Engineer: One glutamate on a target helix draws hydrogen bonds from three residues of this nanobody at once. The target is a KEOPS complex Pcc1-like subunit from a Candidatus Bathyarchaeota archaeon.

Target sequence: MERVDPSGPVYAEITIDLPGDLADVMEGSLAPEVERPTSERSQVEVVAGEGKLVIRIKASDVAALRAAVNSYLRWVGAILDVVGSIE

Starting nanobody: QVQLQESGGGLVQAGDSLRLSCAASGRTSSIKIMGWFRQAPGKEREFVAASSYNTHYADSVKGRFTISRNNAKNTVYLQMNSLKPEDTAVYYCVARPKYTSNWSAAFFGDAYWGQGTQVTVSS

The two are predicted to dock like this:
Amino acid sequence: MERVDPSGPVYAEITIDLPGDLADVMEGSLAPEVERPTSERSQVEVVAGEGKLVIRIKASDVAALRAAVNSYLRWVGAILDVVGSIE
Amino acid sequence: QVQLQESGGGLVQAGDSLRLSCAASGRTSSIKIMGWFRQAPGKEREFVAASSYNTHYADSVKGRFTISRNNAKNTVYLQMNSLKPEDTAVYYCVARPKYTSNWSAAFFGDAYWGQGTQVTVSS
Repeated sequence: MERVDPSGPVYAEITIDLPGDLADVMEGSLAPEVERPTSERSQVEVVAGEGKLVIRIKASDVAALRAAVNSYLRWVGAILDVVGSIE
Repeated sequence: QVQLQESGGGLVQAGDSLRLSCAASGRTSSIKIMGWFRQAPGKEREFVAASSYNTHYADSVKGRFTISRNNAKNTVYLQMNSLKPEDTAVYYCVARPKYTSNWSAAFFGDAYWGQGTQVTVSS
């Protein structure tokens, strides 16, 4: 069994249904993290529209994918906590 | 449906400056990234600069090229100083409705692309 094939990166797509303008707020809040130039092991896109936030991740291997998914879900959770506390 | 119109290309000598412009029209409210790629003869299309949440530059142009953007006019500019023969290429304007960590042409396949403007730098 081959380890992670260099010609076959791994992908994840996270779609979160968010009401009203919250998806747009989340997209803007995530943009600085998405555009950080430091990750050579994973690549990320973020888009909001139609009440959805979509985060797409391409990673060189499963460990990198897991790390990126965990980081983005943690950031989403933190942002949602802040939004909920400022009603 | 975003349309991009580039201008400002031409023939110059090494050491000269040029300024490229690209105006977007159509459904521009969703545009997050505007920027530039270039393609020299016989080479793959390569990233030059982008104006997004932050500004980004290819290493080969840092310190010589400056990108700026007027969001009210949906226009991006590329000021190219200290031009070299190696900068000779067709320069393409791009616009994309999503943020990204990857500036390679492979990840811009879903972007809107201009038709390109030729920049030729003679020695």

How does the interface look?

Analyst: Every structure and every verdict on binding here is computed, not measured. With each chain numbered sequentially, that glutamate is target Glu35, held by the binder's CDR2. CDR1 reaches target Glu27, while CDR3 makes backbone hydrogen bonds with a target strand at Val44 and Val46. Each variant is compared with the parent, the best design so far.

Engineer: Take the CDR3 replacements Thr100Val and Asn102Tyr. Thr100 only grazes the target, while Asn102 rests on target Gln43 and hydrogen-bonds to it.

Analyst: The pair is predicted to be harmless but no gain, so the parent stays. Both new side chains lie against target Glu45, and Tyr102 shifts the hydrogen bond there from Gln43, perhaps an even trade.

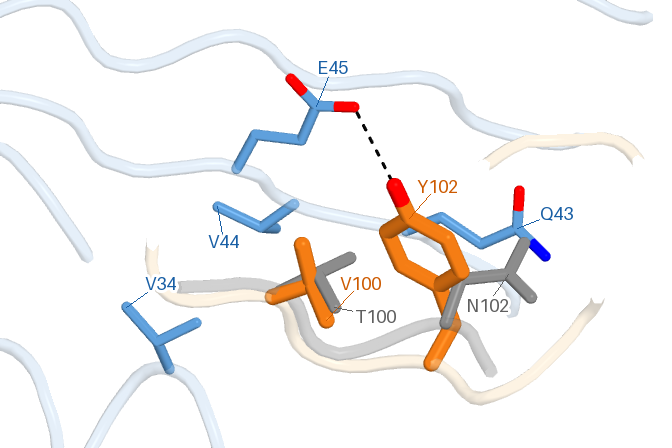
Asn102Tyr and Thr100Val near target Gln43 and Glu45, with old side chains gray, new ones orange and target residues blue. Throughout, dashed lines are the polar contacts of just the one model drawn; the discussion ignores those that don't recur across predictions.

Engineer: What about Arg96Lys, Ser101Pro and Phe107Tyr in CDR3? Arg96 forms a salt bridge with target Glu45, Ser101 bonds to the target's Val44 backbone, and Phe107 touches its Gln43.

Analyst: This is predicted to be harmful, and no reliable complex emerges. Proline lacks a backbone NH and serine's hydroxyl, so it may break the strand pairing, though the other replacements could contribute.

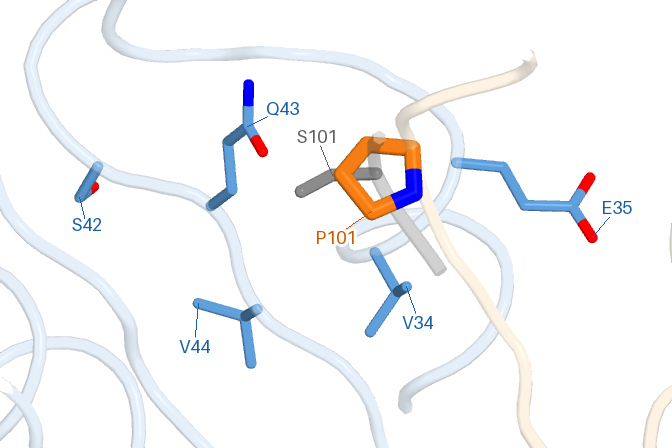
Ser101Pro beside target Val34, Gln43 and Val44.

Engineer: And Ser52His, Thr100Tyr and Asn102Thr? Ser52, in CDR2, hydrogen-bonds to target Glu35, Thr100 makes little contact, and Asn102 holds target Gln43.

Analyst: Again the predicted effect is harmful, with the binder's placement uncertain. Rings replacing two small residues might crowd the interface.

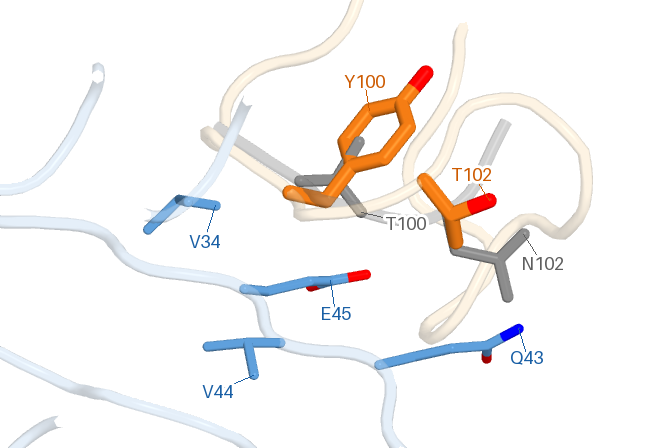
Thr100Tyr and Asn102Thr near target Gln43, Val44 and Glu45.

Engineer: Suppose Ser52Lys replaces that Glu35 partner, along with Pro97Lys in CDR3, where the proline brushes target Glu27 and Val47.

Analyst: Harmful, by prediction, and without a dependable binding mode. Lysines look complementary to this acidic surface, but position 52 may lack room, and the loop may need proline's rigidity.

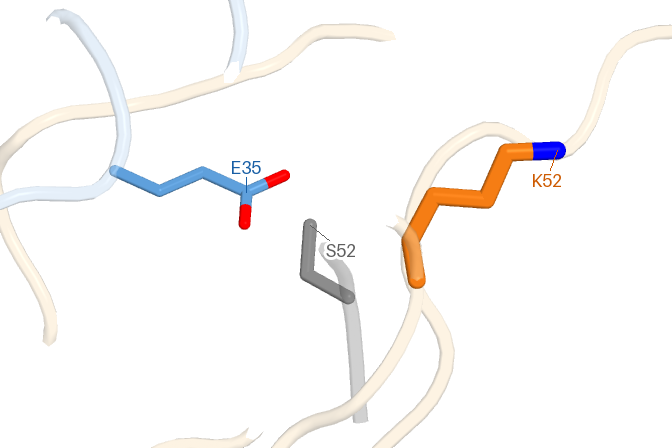
Ser52Lys beside target Glu35.

Engineer: How about Asn102Thr with Phe107Trp? Both old residues lean on target Gln43.

Analyst: They are predicted to be very helpful, and this becomes the parent. Thr102 stays against Gln43 without the hydrogen bond, while Trp107 spreads over target Gln43, Val44, Glu45 and Lys58. Binder Ser101 also meets target Val34. The larger ring plausibly covers more of the sheet, although neither replacement is tested alone.

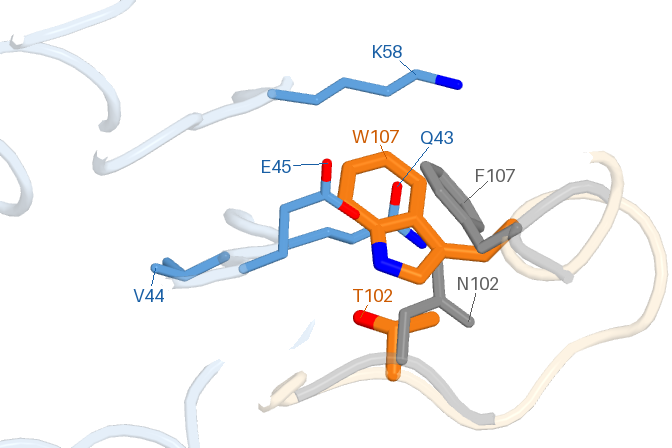
Phe107Trp and Asn102Thr with target Gln43, Val44, Glu45 and Lys58.

Engineer: Next come Tyr99Trp and Thr100His. Tyr99, in CDR3, lies on the target's helical Glu27 and Ala31 and pairs backbones with its Val46. Thr100 now bonds to the target's Val44 backbone.

Analyst: The prediction is severely harmful, with no trustworthy arrangement of the chains. Two enlarged neighbors may not fit where helix meets strand.

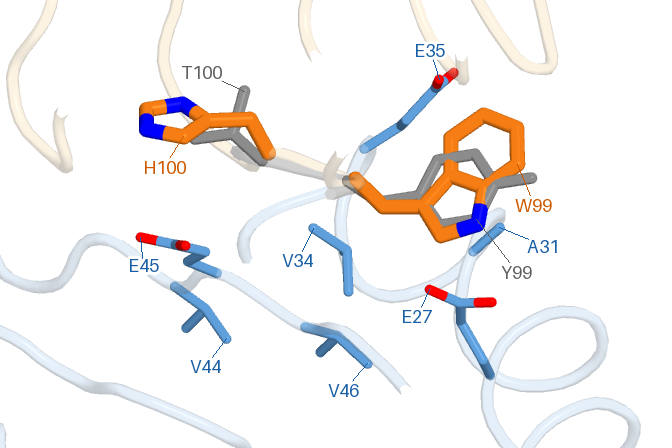
Tyr99Trp and Thr100His among target Glu27, Ala31, Val44 and Val46.

Engineer: Consider Lys98Tyr, Ser101Leu and Trp107Asp. Lys98, in CDR3, touches target Val47 and pairs with Glu45, but sits near the target's positive Arg56. Ser101 holds target Val44, and Trp107 covers the sheet.

Analyst: These are predicted to be very harmful, leaving no credible complex. Aspartate would replace a broad ring with a negative charge near Glu45, and leucine cannot make serine's side-chain bond. Either could matter.

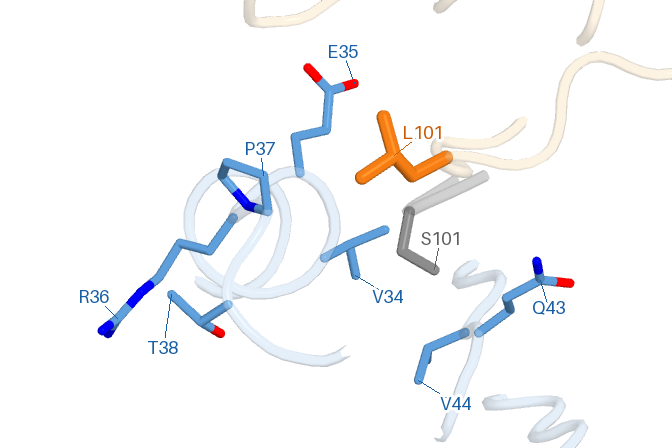
Ser101Leu among target Val34, Thr38 and Val44.

Engineer: What of Tyr53Lys, Pro97Leu and Ser101Trp? Tyr53, in CDR2, covers target Ala31 and Pro32. Pro97 makes only glancing contact, and Ser101 sits by target Val34 and Val44.

Analyst: The set is strongly harmful in the prediction, which cannot place the binder reliably. Tryptophan probably overfills serine's space, and lysine is a poor substitute on a nonpolar patch.

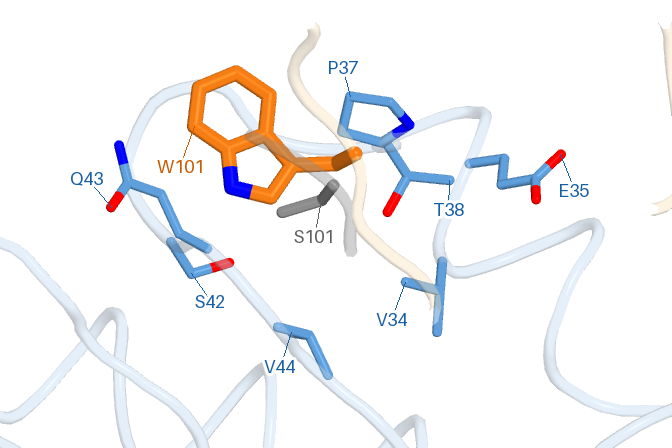
Ser101Trp among target Val34, Pro37, Thr38 and Val44.

Engineer: Then Thr100Val and Ser101Gln, where both old residues bond to the target's Val44 backbone?

Analyst: That is predicted to be very harmful too, with no settled binding mode. Val100 is tolerated in an earlier variant, so suspicion falls on glutamine, polar but perhaps too long. The parent has changed since, which leaves some doubt.

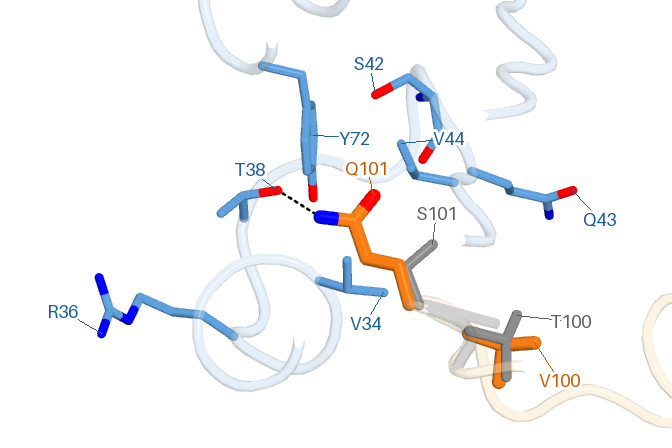
Ser101Gln and Thr100Val near target Val34, Thr38 and Val44.

Engineer: Take Lys32Gly in CDR1 with Tyr99Asp. Lys32 forms a salt bridge with target Glu27, which Tyr99 also touches.

Analyst: Expect a heavily harmful result, with no convincing complex. Removing a positive charge and adding a negative one beside Glu27 likely turns attraction into repulsion.

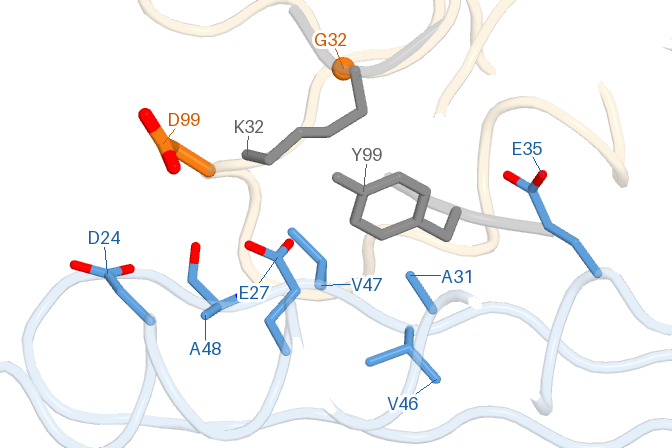
Tyr99Asp and Lys32Gly, laid onto the parent's pose, near target Asp24, Glu27 and Ala31.

Engineer: And Pro97His with Tyr99Met? The proline skims target Glu27 and Val47, and the tyrosine rests on Glu27 and Ala31.

Analyst: This variant is predicted to be harmful. Both new residues keep the old contacts, but binder Lys98 stops packing against target Glu45, and Ser101 leaves target Val34. Losing two rigid residues may loosen the loop.

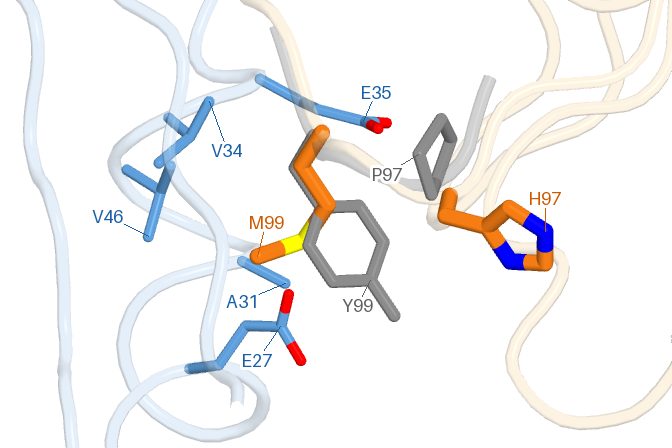
Tyr99Met and Pro97His near target Glu27, Ala31 and Val46.

Engineer: What about Ser52Gly and Lys98Gly? Ser52 bonds to target Glu35, and Lys98 sits by target Glu45, Val47 and Arg56.

Analyst: Together they are predicted to be very helpful, and both carry forward. The glycines hardly contact the target, and binder Thr100 loses its bond to Val44. However, binder Lys32, Tyr53 and Tyr99 gain packing on target Glu27, Glu35 and Val34, respectively. Less bulk may let the loops settle closer, and the likely repulsion from Arg56 is gone.

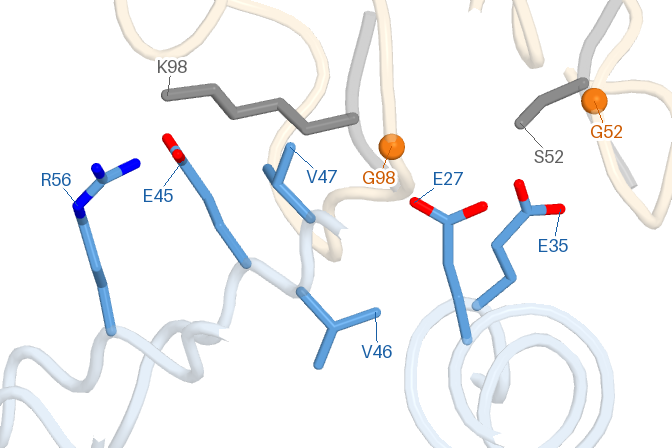
Lys98Gly and Ser52Gly with target Glu35, Glu45, Val47 and Arg56.

Engineer: Now Lys32Arg, plus Trp103Tyr and Gly109Ala in CDR3. Lys32 pairs with target Glu27, Trp103 lies against target Glu35, and Gly109 has no consistent partner.

Analyst: The trio is predicted to be helpful, giving a new parent. Arg32 bridges both Asp24 and Glu27 on the target, Tyr103 hydrogen-bonds to Glu35, and Ala109 still has no steady contact. Binder Thr100 regains its Val44 bond, and binder Asp110 no longer sits close to target Glu45. Better charge and hydrogen-bond matching may explain it, but the credit cannot be divided.

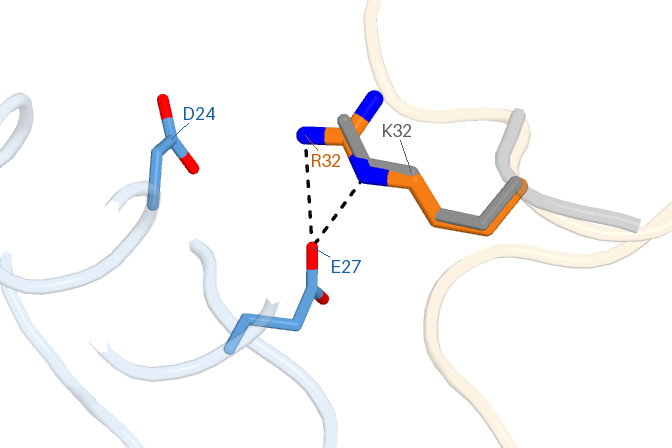
Lys32Arg beside target Asp24 and Glu27.

Engineer: Suppose Arg32Lys comes with Thr102Ser. The arginine holds those two target acids, and the threonine touches target Gln43.

Analyst: The predicted effect is harmless, essentially a tie, and the parent stays. Lys32 keeps only Glu27, while Ser102 still meets Gln43. This suggests that the Asp24 bridge is dispensable.

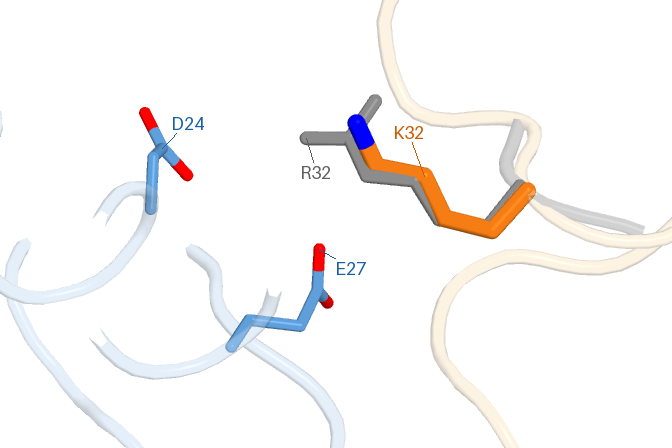
Arg32Lys beside target Asp24 and Glu27.

Engineer: How do Pro97Trp and Ser101Ile fare? Pro97 now rests on target Val47, and Ser101 still meets target Val34 and Val44.

Analyst: They are predicted to be very harmful, and the binder finds no reliable position. As with the other large residues tried at 101, crowding is plausible, though tryptophan could also distort the loop.

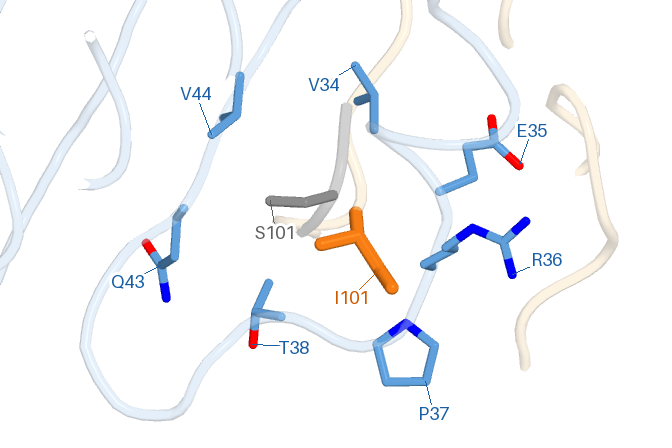
Ser101Ile among target Val34, Thr38 and Val44.

Engineer: And Thr100Phe with Thr102Ser? Thr100 bonds to the target's Val44 backbone, and Thr102 touches its Gln43.

Analyst: The predicted effect is markedly harmful. Phe100 lies on target Glu45 without that bond, and binder Tyr99 and Trp107 lose packing on target Val46 and Val44. Ser102 keeps Gln43 and appears in a harmless variant of this parent, so the ring is the likelier cause, perhaps by displacing its neighbors.

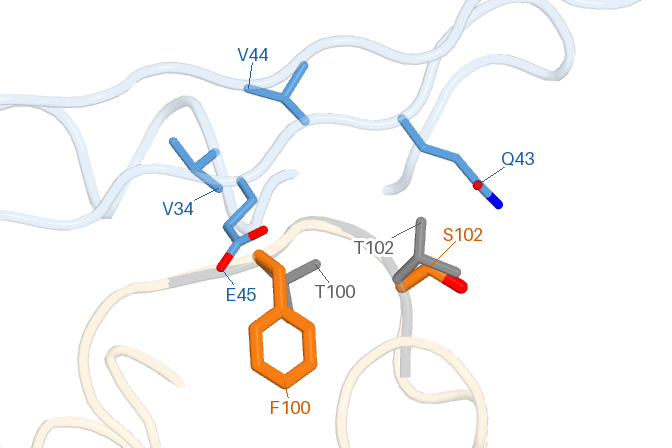
Thr100Phe and Thr102Ser near target Gln43, Val44 and Glu45.

Engineer: Consider Gly52Arg, Arg96Asn and Tyr99Glu. Gly52 is just within reach of target Glu35, Arg96 pairs with target Glu45, and Tyr99 spans target Glu27, Ala31, Val34 and Val46.

Analyst: These are predicted to be severely harmful, with no believable complex. Crowding at 52, a lost salt bridge and an acid facing Glu27 could each contribute.

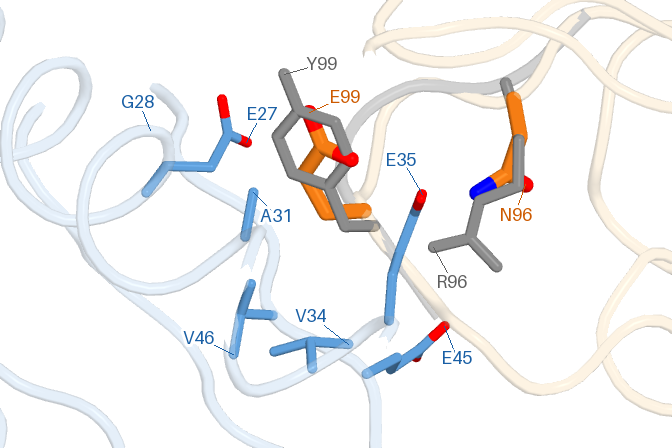
Tyr99Glu and Arg96Asn, laid onto the parent's pose, near target Glu27, Ala31 and Glu45.

Engineer: What about His56Tyr in CDR2 with Tyr99Arg? Binder His56 touches and hydrogen-bonds to target Glu35, while Tyr99 lies between helix and strand.

Analyst: The pair comes out very harmful in the prediction. Tyr56 adds a bond to Glu35's backbone, and Arg99 forms a salt bridge with Glu35. Yet binder Tyr103 loses its bond there, and Pro97 and Ser101 leave target Val47 and Val34. The new polar contacts apparently fail to repay the disturbed packing.

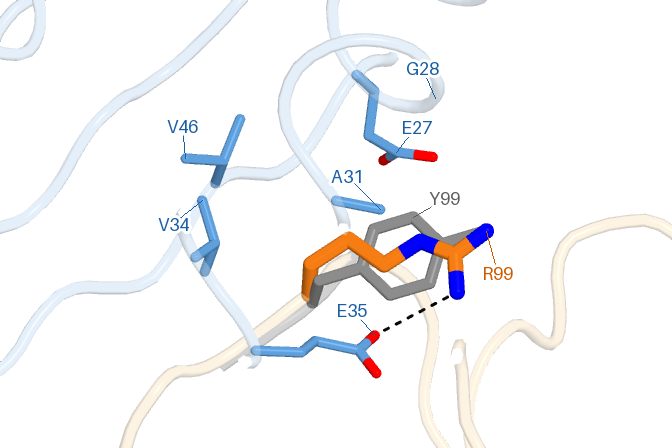
Tyr99Arg near target Ala31, Val34, Glu35 and Val46.

Engineer: Then Arg96Leu and Tyr99Gln, replacing target Glu45's salt-bridge partner and the ring over target Ala31 and Val46?

Analyst: This is predicted to be very harmful. Leu96 scarcely reaches Glu45. Gln99 hydrogen-bonds to target Glu27 and keeps the backbone pairing, but no longer packs on Val46. Binder His56, Pro97 and Thr100 lose contacts too, so one new bond probably cannot offset the wider losses.

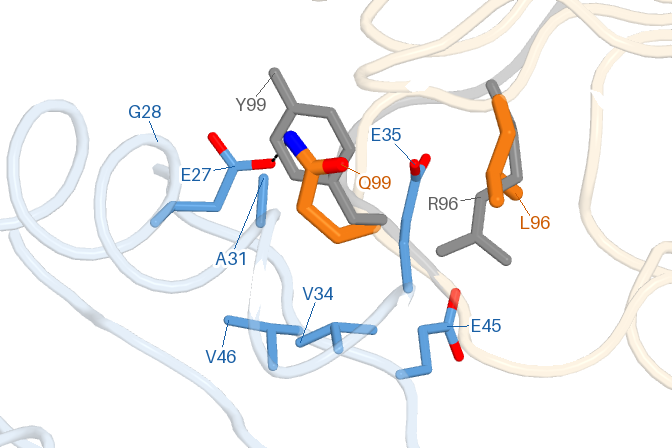
Tyr99Gln and Arg96Leu near target Glu27, Glu45 and Val46.

Engineer: Which design is best overall?

Analyst: The parent carrying Lys32Arg, Ser52Gly, Lys98Gly, Asn102Thr, Trp103Tyr, Phe107Trp and Gly109Ala. It is predicted to bind far better than the start, with a confidently modelled interface.

Final sequence: QVQLQESGGGLVQAGDSLRLSCAASGRTSSIRIMGWFRQAPGKEREFVAASGYNTHYADSVKGRFTISRNNAKNTVYLQMNSLKPEDTAVYYCVARPGYTSTYSAAWFADAYWGQGTQVTVSS

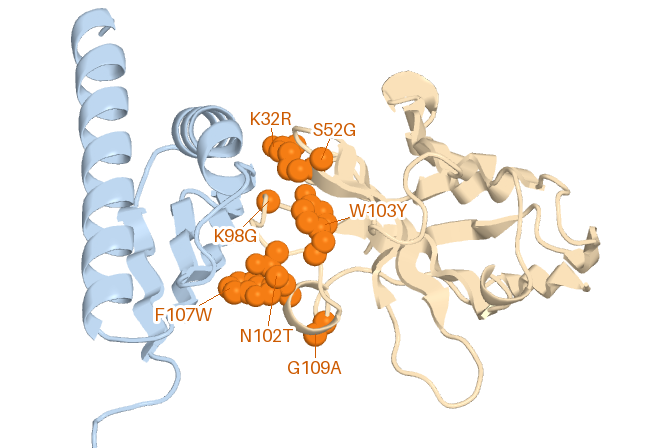
The whole final complex, with the target pale blue, the binder pale orange and side chains that differ from the start as orange spheres.

Engineer: So what does this target want from a binder?

Analyst: The predictions favor a CDR3 that pairs with the backbone of target Val44 and Val46. On the binder, that goes with Tyr99 spanning helix and strand, compact residues at 100 and 101, especially Ser101, and Pro97 against target Val47. Trp107 supplies broad cover over target Gln43 to Glu45, while position 102 is more forgiving.

They also favor partners for the target's acids: arginine or lysine at binder position 32 for Glu27, Arg96 for Glu45, and hydrogen bonds to Glu35 from Tyr53, Asn54, His56 and Tyr103. Glycines at 52 and 98 do well together.

The things to avoid are bulk at 52 or 101, rings at 100, acids facing the target's acids, and replacing Arg96, Pro97 or Tyr99. Because replacements always come in groups, these position-by-position preferences remain inferences.